Scientist: How does a small helical protein hold on to a surface where a few greasy side chains lie among many charged ones, most of them positive? That is the problem at this site on a family 2 glycosyl transferase from Rhodobacterales.

The target is: MTTWSVVAILKEPWPVLERFISWHLAAGAERLHLVFDDPEDPSISRLEGHPALDIHRATPDFWRSCGAKPGGHFTHRQNMSMNYLYQRATSDWVLNLDGDELLYCRDGRLADLLDTQPPEVRSLLLGVAEHVGRRADGACDQFRLPMWPRLSRRVYGEFSRYMEGNKGLVGHTVGKSVVRTGIASKRFHPHWLVAEDGARILDKKIVAEDGVGILHFYADRYDVWRRKLEYRVQAQARSRRTEILDALLEILNAGDEARLRDFYQRMHHLDVRQAKLLLSRDRLLEVDVTHAPLFDGPAEGFSEPCEAAPFSN

The starting minibinder, 66 residues long, is: MRLLRILLRRLRFALTDDPDEERELKAFVRRVAREEGLGRLSEDDVDGYAFRVAERHLPDFRPRFR

Structure prediction before any mutation:
Amino acid sequence: MTTWSVVAILKEPWPVLERFISWHLAAGAERLHLVFDDPEDPSISRLEGHPALDIHRATPDFWRSCGAKPGGHFTHRQNMSMNYLYQRATSDWVLNLDGDELLYCRDGRLADLLDTQPPEVRSLLLGVAEHVGRRADGACDQFRLPMWPRLSRRVYGEFSRYMEGNKGLVGHTVGKSVVRTGIASKRFHPHWLVAEDGARILDKKIVAEDGVGILHFYADRYDVWRRKLEYRVQAQARSRRTEILDALLEILNAGDEARLRDFYQRMHHLDVRQAKLLLSRDRLLEVDVTHAPLFDGPAEGFSEPCEAAPFSN
Amino acid sequence: MRLLRILLRRLRFALTDDPDEERELKAFVRRVAREEGLGRLSEDDVDGYAFRVAERHLPDFRPRFR
Repeated sequence: MTTWSVVAILKEPWPVLERFISWHLAAGAERLHLVFDDPEDPSISRLEGHPALDIHRATPDFWRSCGAKPGGHFTHRQNMSMNYLYQRATSDWVLNLDGDELLYCRDGRLADLLDTQPPEVRSLLLGVAEHVGRRADGACDQFRLPMWPRLSRRVYGEFSRYMEGNKGLVGHTVGKSVVRTGIASKRFHPHWLVAEDGARILDKKIVAEDGVGILHFYADRYDVWRRKLEYRVQAQARSRRTEILDALLEILNAGDEARLRDFYQRMHHLDVRQAKLLLSRDRLLEVDVTHAPLFDGPAEGFSEPCEAAPFSN
Repeated sequence: MRLLRILLRRLRFALTDDPDEERELKAFVRRVAREEGLGRLSEDDVDGYAFRVAERHLPDFRPRFR
């Protein structure tokens, strides 16, 4: 049977980690190869011993093993570590994911799709669908697909000035690759494998509306987004600016929390009219993203133990 | 099929700043859609059809329609 594994570098809170791991195991991943960017991440002790998890603490020795410089730029460390894990994976295919991304499969399993690929297809680039909240009735989550500028202007109105240059999304529009093992490679870029000769391994693309893709939870909660925003705006203000970040910096400097929340809502959620419009143009996916817990009993963050016999006794 | 390959080539190299070229590209999109049995397309449908074709086949596609 065709097998696949995940490689990921993680620094997410437990609820995001649990979703990521549980979802991909249920989707049929043979192995999850996980680098914890904080080698002291408290989540590691909960996960050690799980037979499907290959856990790596990002110590200085780990970085040197990957051919990366400890303390080097994150992008370089990410590329080298994902390549290191790719080269050691024993599955037929490897999928490179961010911790805030879930594999989408509408009809069957990823393994079934991979099993149909002829030998000359070394990679599938899986297109993105970007999270925009829950449907009004709460039955599923909604994900916008990349869209053309005219549709972006209809959906976002004047706000489209911030959206249409990126196909109506805020996050990446390229997607993520699942790649056959056994290719000699020098790095695994977030979107594709880079061969030893520098060539990008890109053979076939699948768009998410065709039934297999990547669900990207770019900014699913305001409080998380808000905390990261102050970091991002401060860092970007010193180096490179975008129109979105310039607008957000202005709002932050004005201290207008209501305006900031409105901007977040307009970037990352849809009202009923917008959702109907995207549905009518086949630019909205609706997906049930519920997952089983990894452990029995209540989960109140990673500092709280699961109910165990000694604790309950 | 042959018209679809020509369309993909034009979408990759189109000059979207020229209104005459944009008009001719959209007319060609309508012809390709007709050959594929999709019938008559509105202006938004033309944009959407071209975009969906490009997204499936061109990994670095950025839309050039206004």

Colleague: None of these binders has been made or assayed; structures and outcomes alike are computed. The binder docks mainly through its third helix. Its F51 rests against target P146, M147, W148 and K167, while its D44, D45, D47 and E55 pair with target arginines and lysines. Every residue we number above 66 is the target's.

Scientist: The first trial is F51→Y. Is the effect on affinity positive, negative or null?

Colleague: Negative, by prediction, so F51 stays. Tyrosine keeps the contacts with target P146, M147 and W148, but neither it nor binder E55 lies against K167 any longer. The added hydroxyl may be awkward to accommodate there.

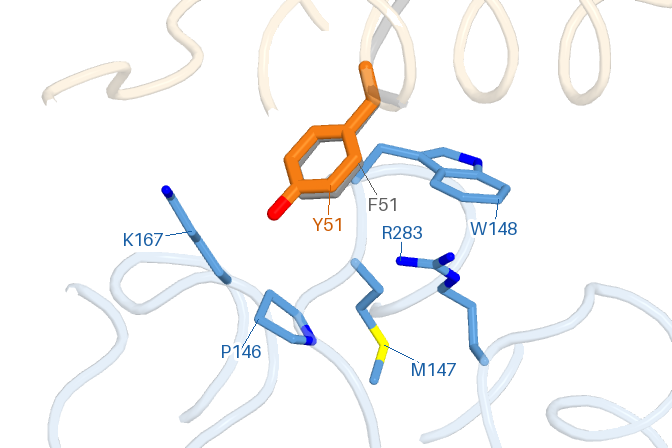
F51→Y, with the old side chain gray, the new one orange, and target P146, M147, W148, K167 and R283 blue. In every panel, a dashed line is a polar contact in that particular model; the text counts only contacts that most of the models share.

Scientist: Would H57→S, in the loop after the third helix, strengthen the binder's grip?

Colleague: Yes, the predicted grip is far stronger, and this becomes the best design so far. Histidine has no steady target contact, and serine only grazes K205. Nearby, binder R52 gains salt bridges to E209 and D282, and R56 gains one to E209. A smaller residue may let the helix end settle differently, but its own contacts don't explain so large a gain.

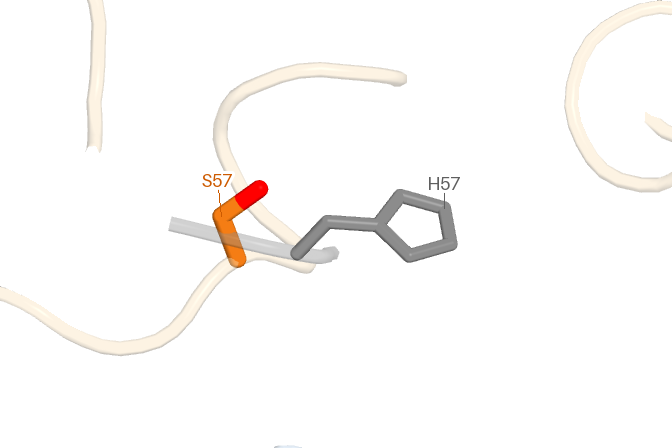
H57→S, with no target residue near enough to draw.

Scientist: After F51→N and R52→L, how well does that design bind?

Colleague: Much less well, the prediction says, and both edits are dropped. Asparagine loses the ring's hold on the target patch around W148. Leucine still touches R283 but cannot form salt bridges with E209 and D282, and the binder sits differently overall. I suspect the missing ring, though the edits aren't separated here.

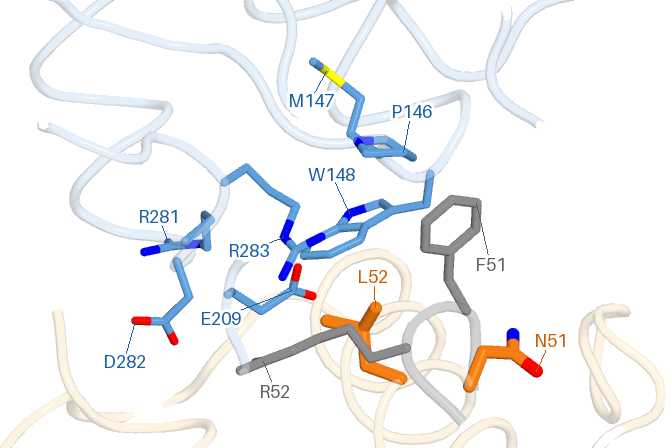
F51→N and R52→L, with target P146, M147, W148, E209, D282 and R283.

Scientist: With D44→S and F51→Y, would you call the result a stronger or weaker binder?

Colleague: Far weaker as modelled, so neither is kept. Binder D44 hydrogen-bonds to target W148 and pairs with both R154 and R281, whereas the short, uncharged serine hardly reaches them. Tyrosine again loses K167. Its earlier setback was smaller, which suggests that removing the aspartate adds to the damage.

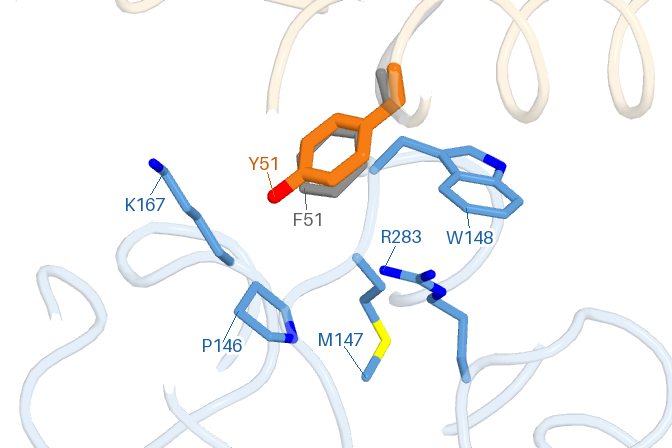
F51→Y, with target P146, M147, W148, K167 and R283.

Scientist: Is the effect of L58→S, in the binder's tail loop, positive, negative or null?

Colleague: Essentially null for predicted affinity, and the edit isn't adopted. Leucine lies against target L202, D203 and K204, while serine makes no lasting contact. Binder P59 picks up D203, which may partly compensate.

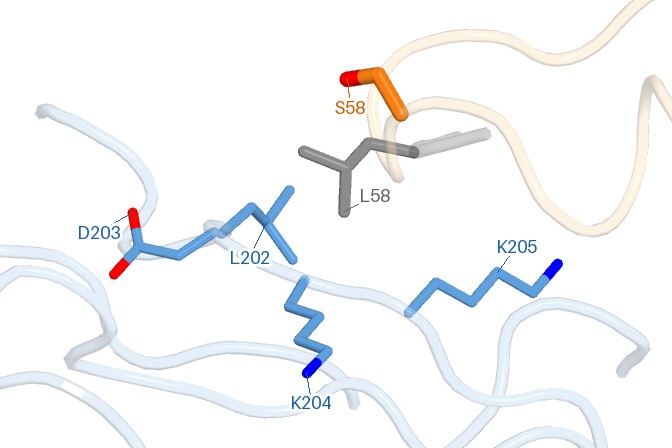
L58→S, with target L202, D203, K204 and K205.

Scientist: Would D44→S with L58→E tighten the grip?

Colleague: No, it is expected to weaken greatly, and both are discarded. This variant can't be placed reliably on the target, so its contacts are unknown. It removes a carboxylate from between target arginines and adds one where leucine touched the acidic D203. Either could be costly.

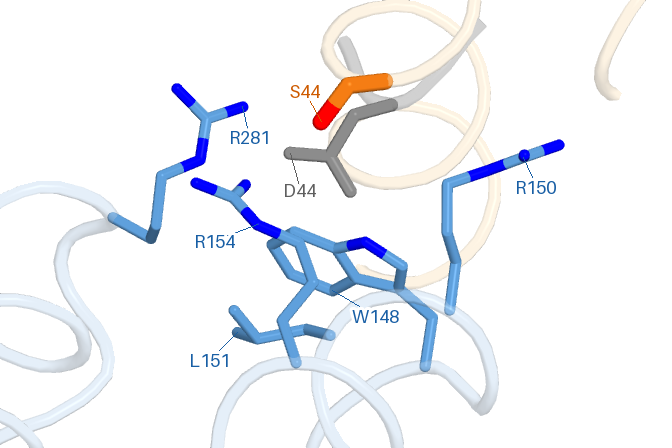
D44→S, with the variant laid onto the earlier design's pose beside target W148, R150, L151, R154 and R281.

Scientist: How well does the binder hold after F51→R and R62→K?

Colleague: Far less well than the best design so far, by prediction, so neither carries forward. Arginine keeps only W148 of the ring's partners and brings a positive charge near target R283. Binder D44 also loses its bridge to R154. Lysine at 62 has no steady contact, where arginine sat near K167 and K205. Poorer packing and repulsion at 51 seem the likelier causes.

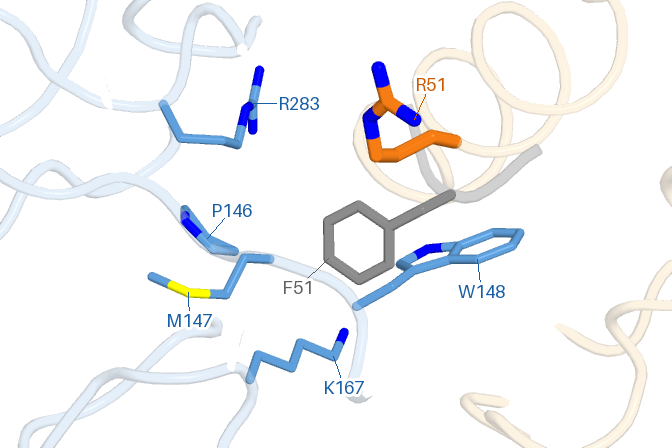
F51→R, with target P146, M147, W148, K167 and R283.

Scientist: Does R66→K, at the binder's very end, make it stronger or weaker?

Colleague: Neither; computed binding is comparable, and R66 stays. Arginine only brushes target P149, and lysine keeps the charge without finding a partner, so there seems little to lose or gain.

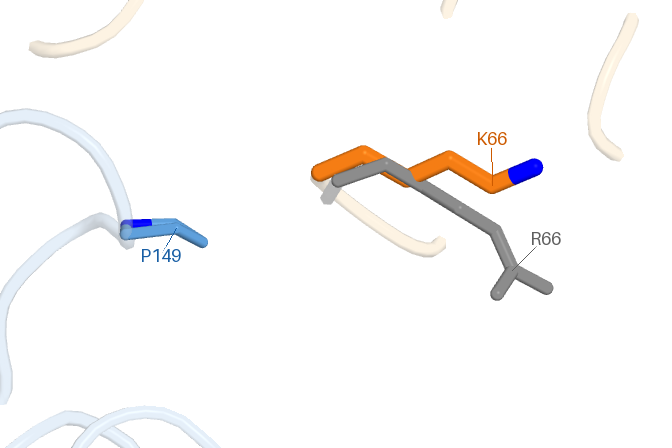
R66→K, with target P149.

Scientist: And R62→Y in the same loop: positive, negative or null?

Colleague: About null in the model, and it isn't kept. Tyrosine removes a positive charge near target K167 and K205 and leans on K167. However, binder E55 trades its K167 salt bridge for one with R283 and comes near the like-charged E209. The gains and losses may cancel.

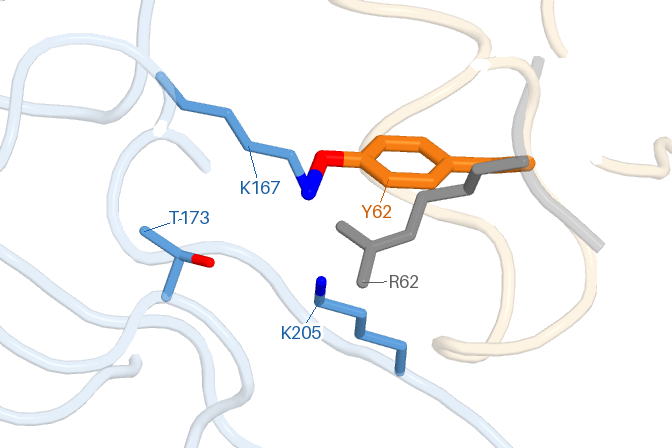
R62→Y, with target K167, T173 and K205.

Scientist: Would E55→M, on the third helix, strengthen the hold?

Colleague: No, predicted binding stays roughly where it was, so E55 remains. Methionine gives up the salt bridge to target K167 but still lies along that lysine, keeps the backbone hydrogen bond with K205 and reaches P146. Nonpolar contact apparently can stand in for the charge pair.

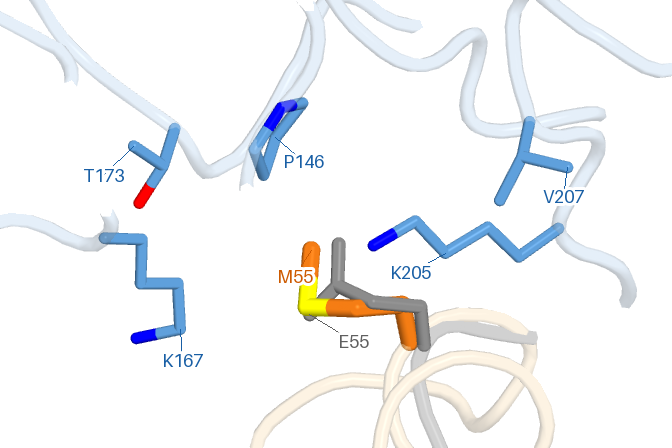
E55→M, with target P146, K167, T173, K205 and V207.

Scientist: After G48→Q and R56→Y on that helix, how well does it bind?

Colleague: Probably about as well as before, going by the prediction, and neither is retained. Glycine scarcely meets target W148, whereas glutamine rests on it and hydrogen-bonds to the R281 backbone. Tyrosine keeps V207 but replaces arginine's salt bridges to E209 and D210 with packing and a hydrogen bond at D210. It may be an even trade.

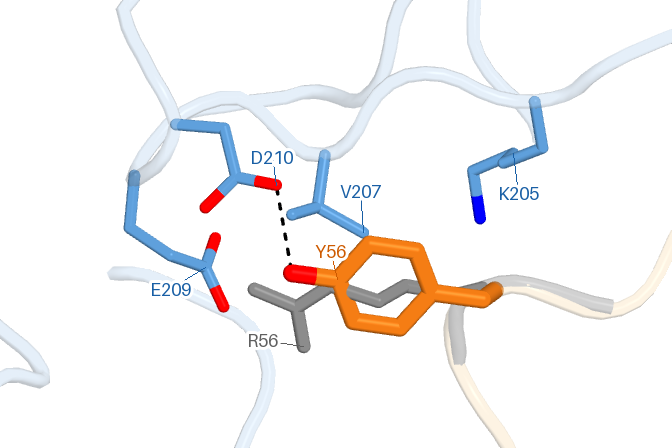
R56→Y, with target K205, V207, E209 and D210.

Scientist: Would you call the binder stronger or weaker with R52→G and R62→Q?

Colleague: Neither; it is modelled as comparable, and the best design so far stands. Glycine gives up target E209, D282 and R283, while glutamine turns a likely repulsion from K167 into a hydrogen bond. Either R52's salt bridges are worth little, or the glutamine makes up for them.

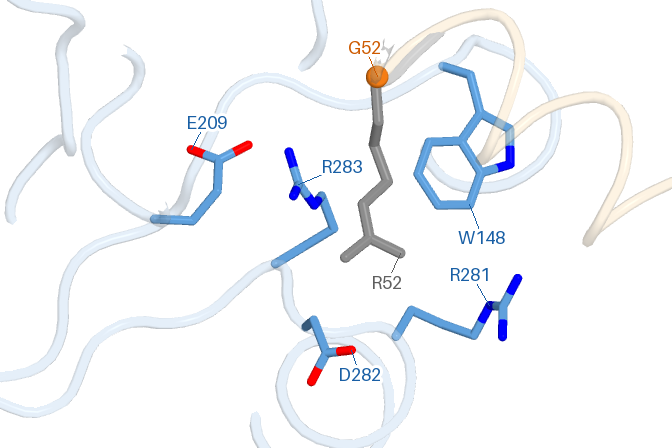
R52→G, with target W148, E209, R281, D282 and R283.

Scientist: Is the effect of E21→F with L58→N positive, negative or null?

Colleague: Positive for predicted affinity, and both join H57→S in the best design so far. Position 21, on the second helix, has no steady target contact before or after, and asparagine gives up leucine's contacts with L202, D203 and K204. Binder R52 gains W148 and the R281 backbone, and P59 gains D203. But L58→S brings similar shifts without benefit, so the contacts leave this gain unexplained.

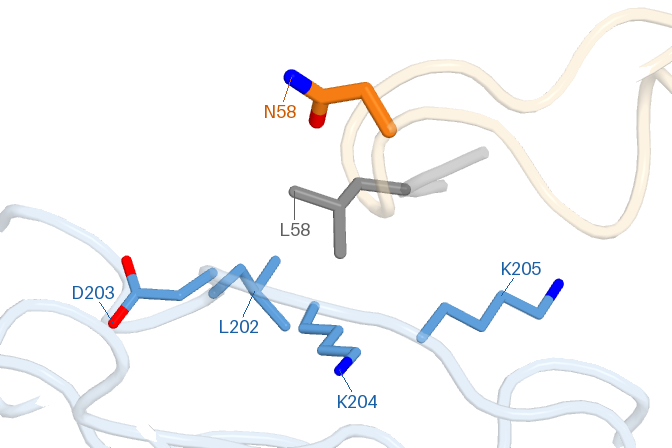
L58→N, with target L202, D203, K204 and K205.

Scientist: Would D47→S with F51→Y strengthen that design's grip?

Colleague: No, the computed grip weakens, and both are dropped. Serine still touches target W148 but loses aspartate's salt bridge to R150, and tyrosine once more lets go of K167. Since F51→Y is unfavorable alone, the serine's share is uncertain.

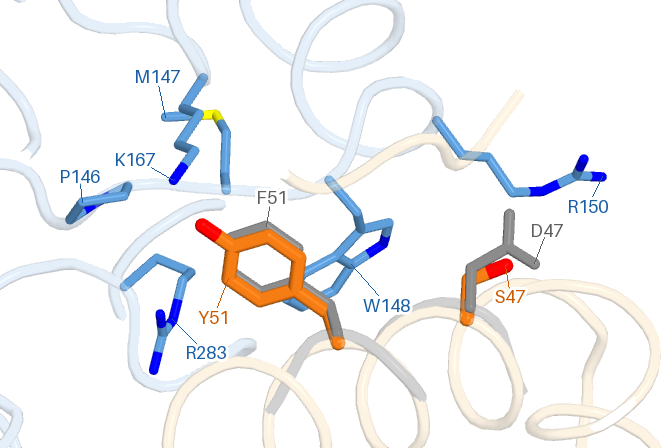
D47→S and F51→Y, with target P146, M147, W148, R150, K167 and R283.

Scientist: How well does it bind after L3→F and A14→L?

Colleague: It is expected to bind about as well as before, and neither is adopted. Position 3 in the first helix and position 14 in the following loop make no steady target contact with either side chain, which is probably why extra bulk changes little.

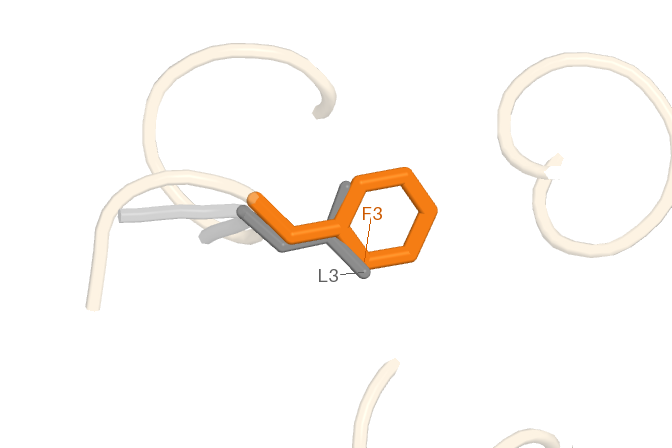
L3→F, with no target residue near enough to draw.

Scientist: Which design comes out best overall?

Colleague: The one carrying E21→F, H57→S and L58→N. It is predicted to bind far better than the start, and its interface is modelled with confidence.

Its sequence is: MRLLRILLRRLRFALTDDPDFERELKAFVRRVAREEGLGRLSEDDVDGYAFRVAERSNPDFRPRFR

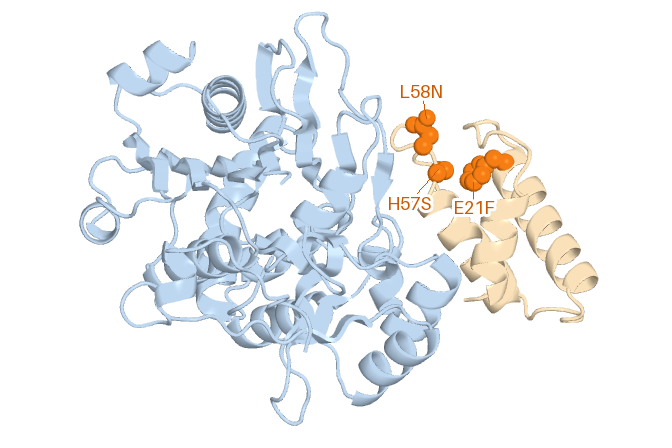
The final complex, with the target pale blue, the binder pale orange, and the side chains changed by E21→F, H57→S and L58→N as orange spheres.

Scientist: So what does this target want from a binder?

Colleague: The predictions favor a helix with a plain aromatic ring flanked by acids. Binder position 51 prefers phenylalanine against target P146, M147, W148 and K167; every variant with tyrosine, asparagine or arginine there fares worse. They also favor keeping D44 against R154 and R281, and D47 against R150, although serine at either is seen only alongside other edits. Binder D45 adds a bridge to R281.

Position 55 accepts glutamate or methionine along K167, while 52, 56, 62 and 66 appear more forgiving than 51. In the loop, serine is favored over histidine at 57, and 58 need not be hydrophobic. What the predictions argue against is adding polarity or charge at 51, or stripping away the acids that face the target's arginines.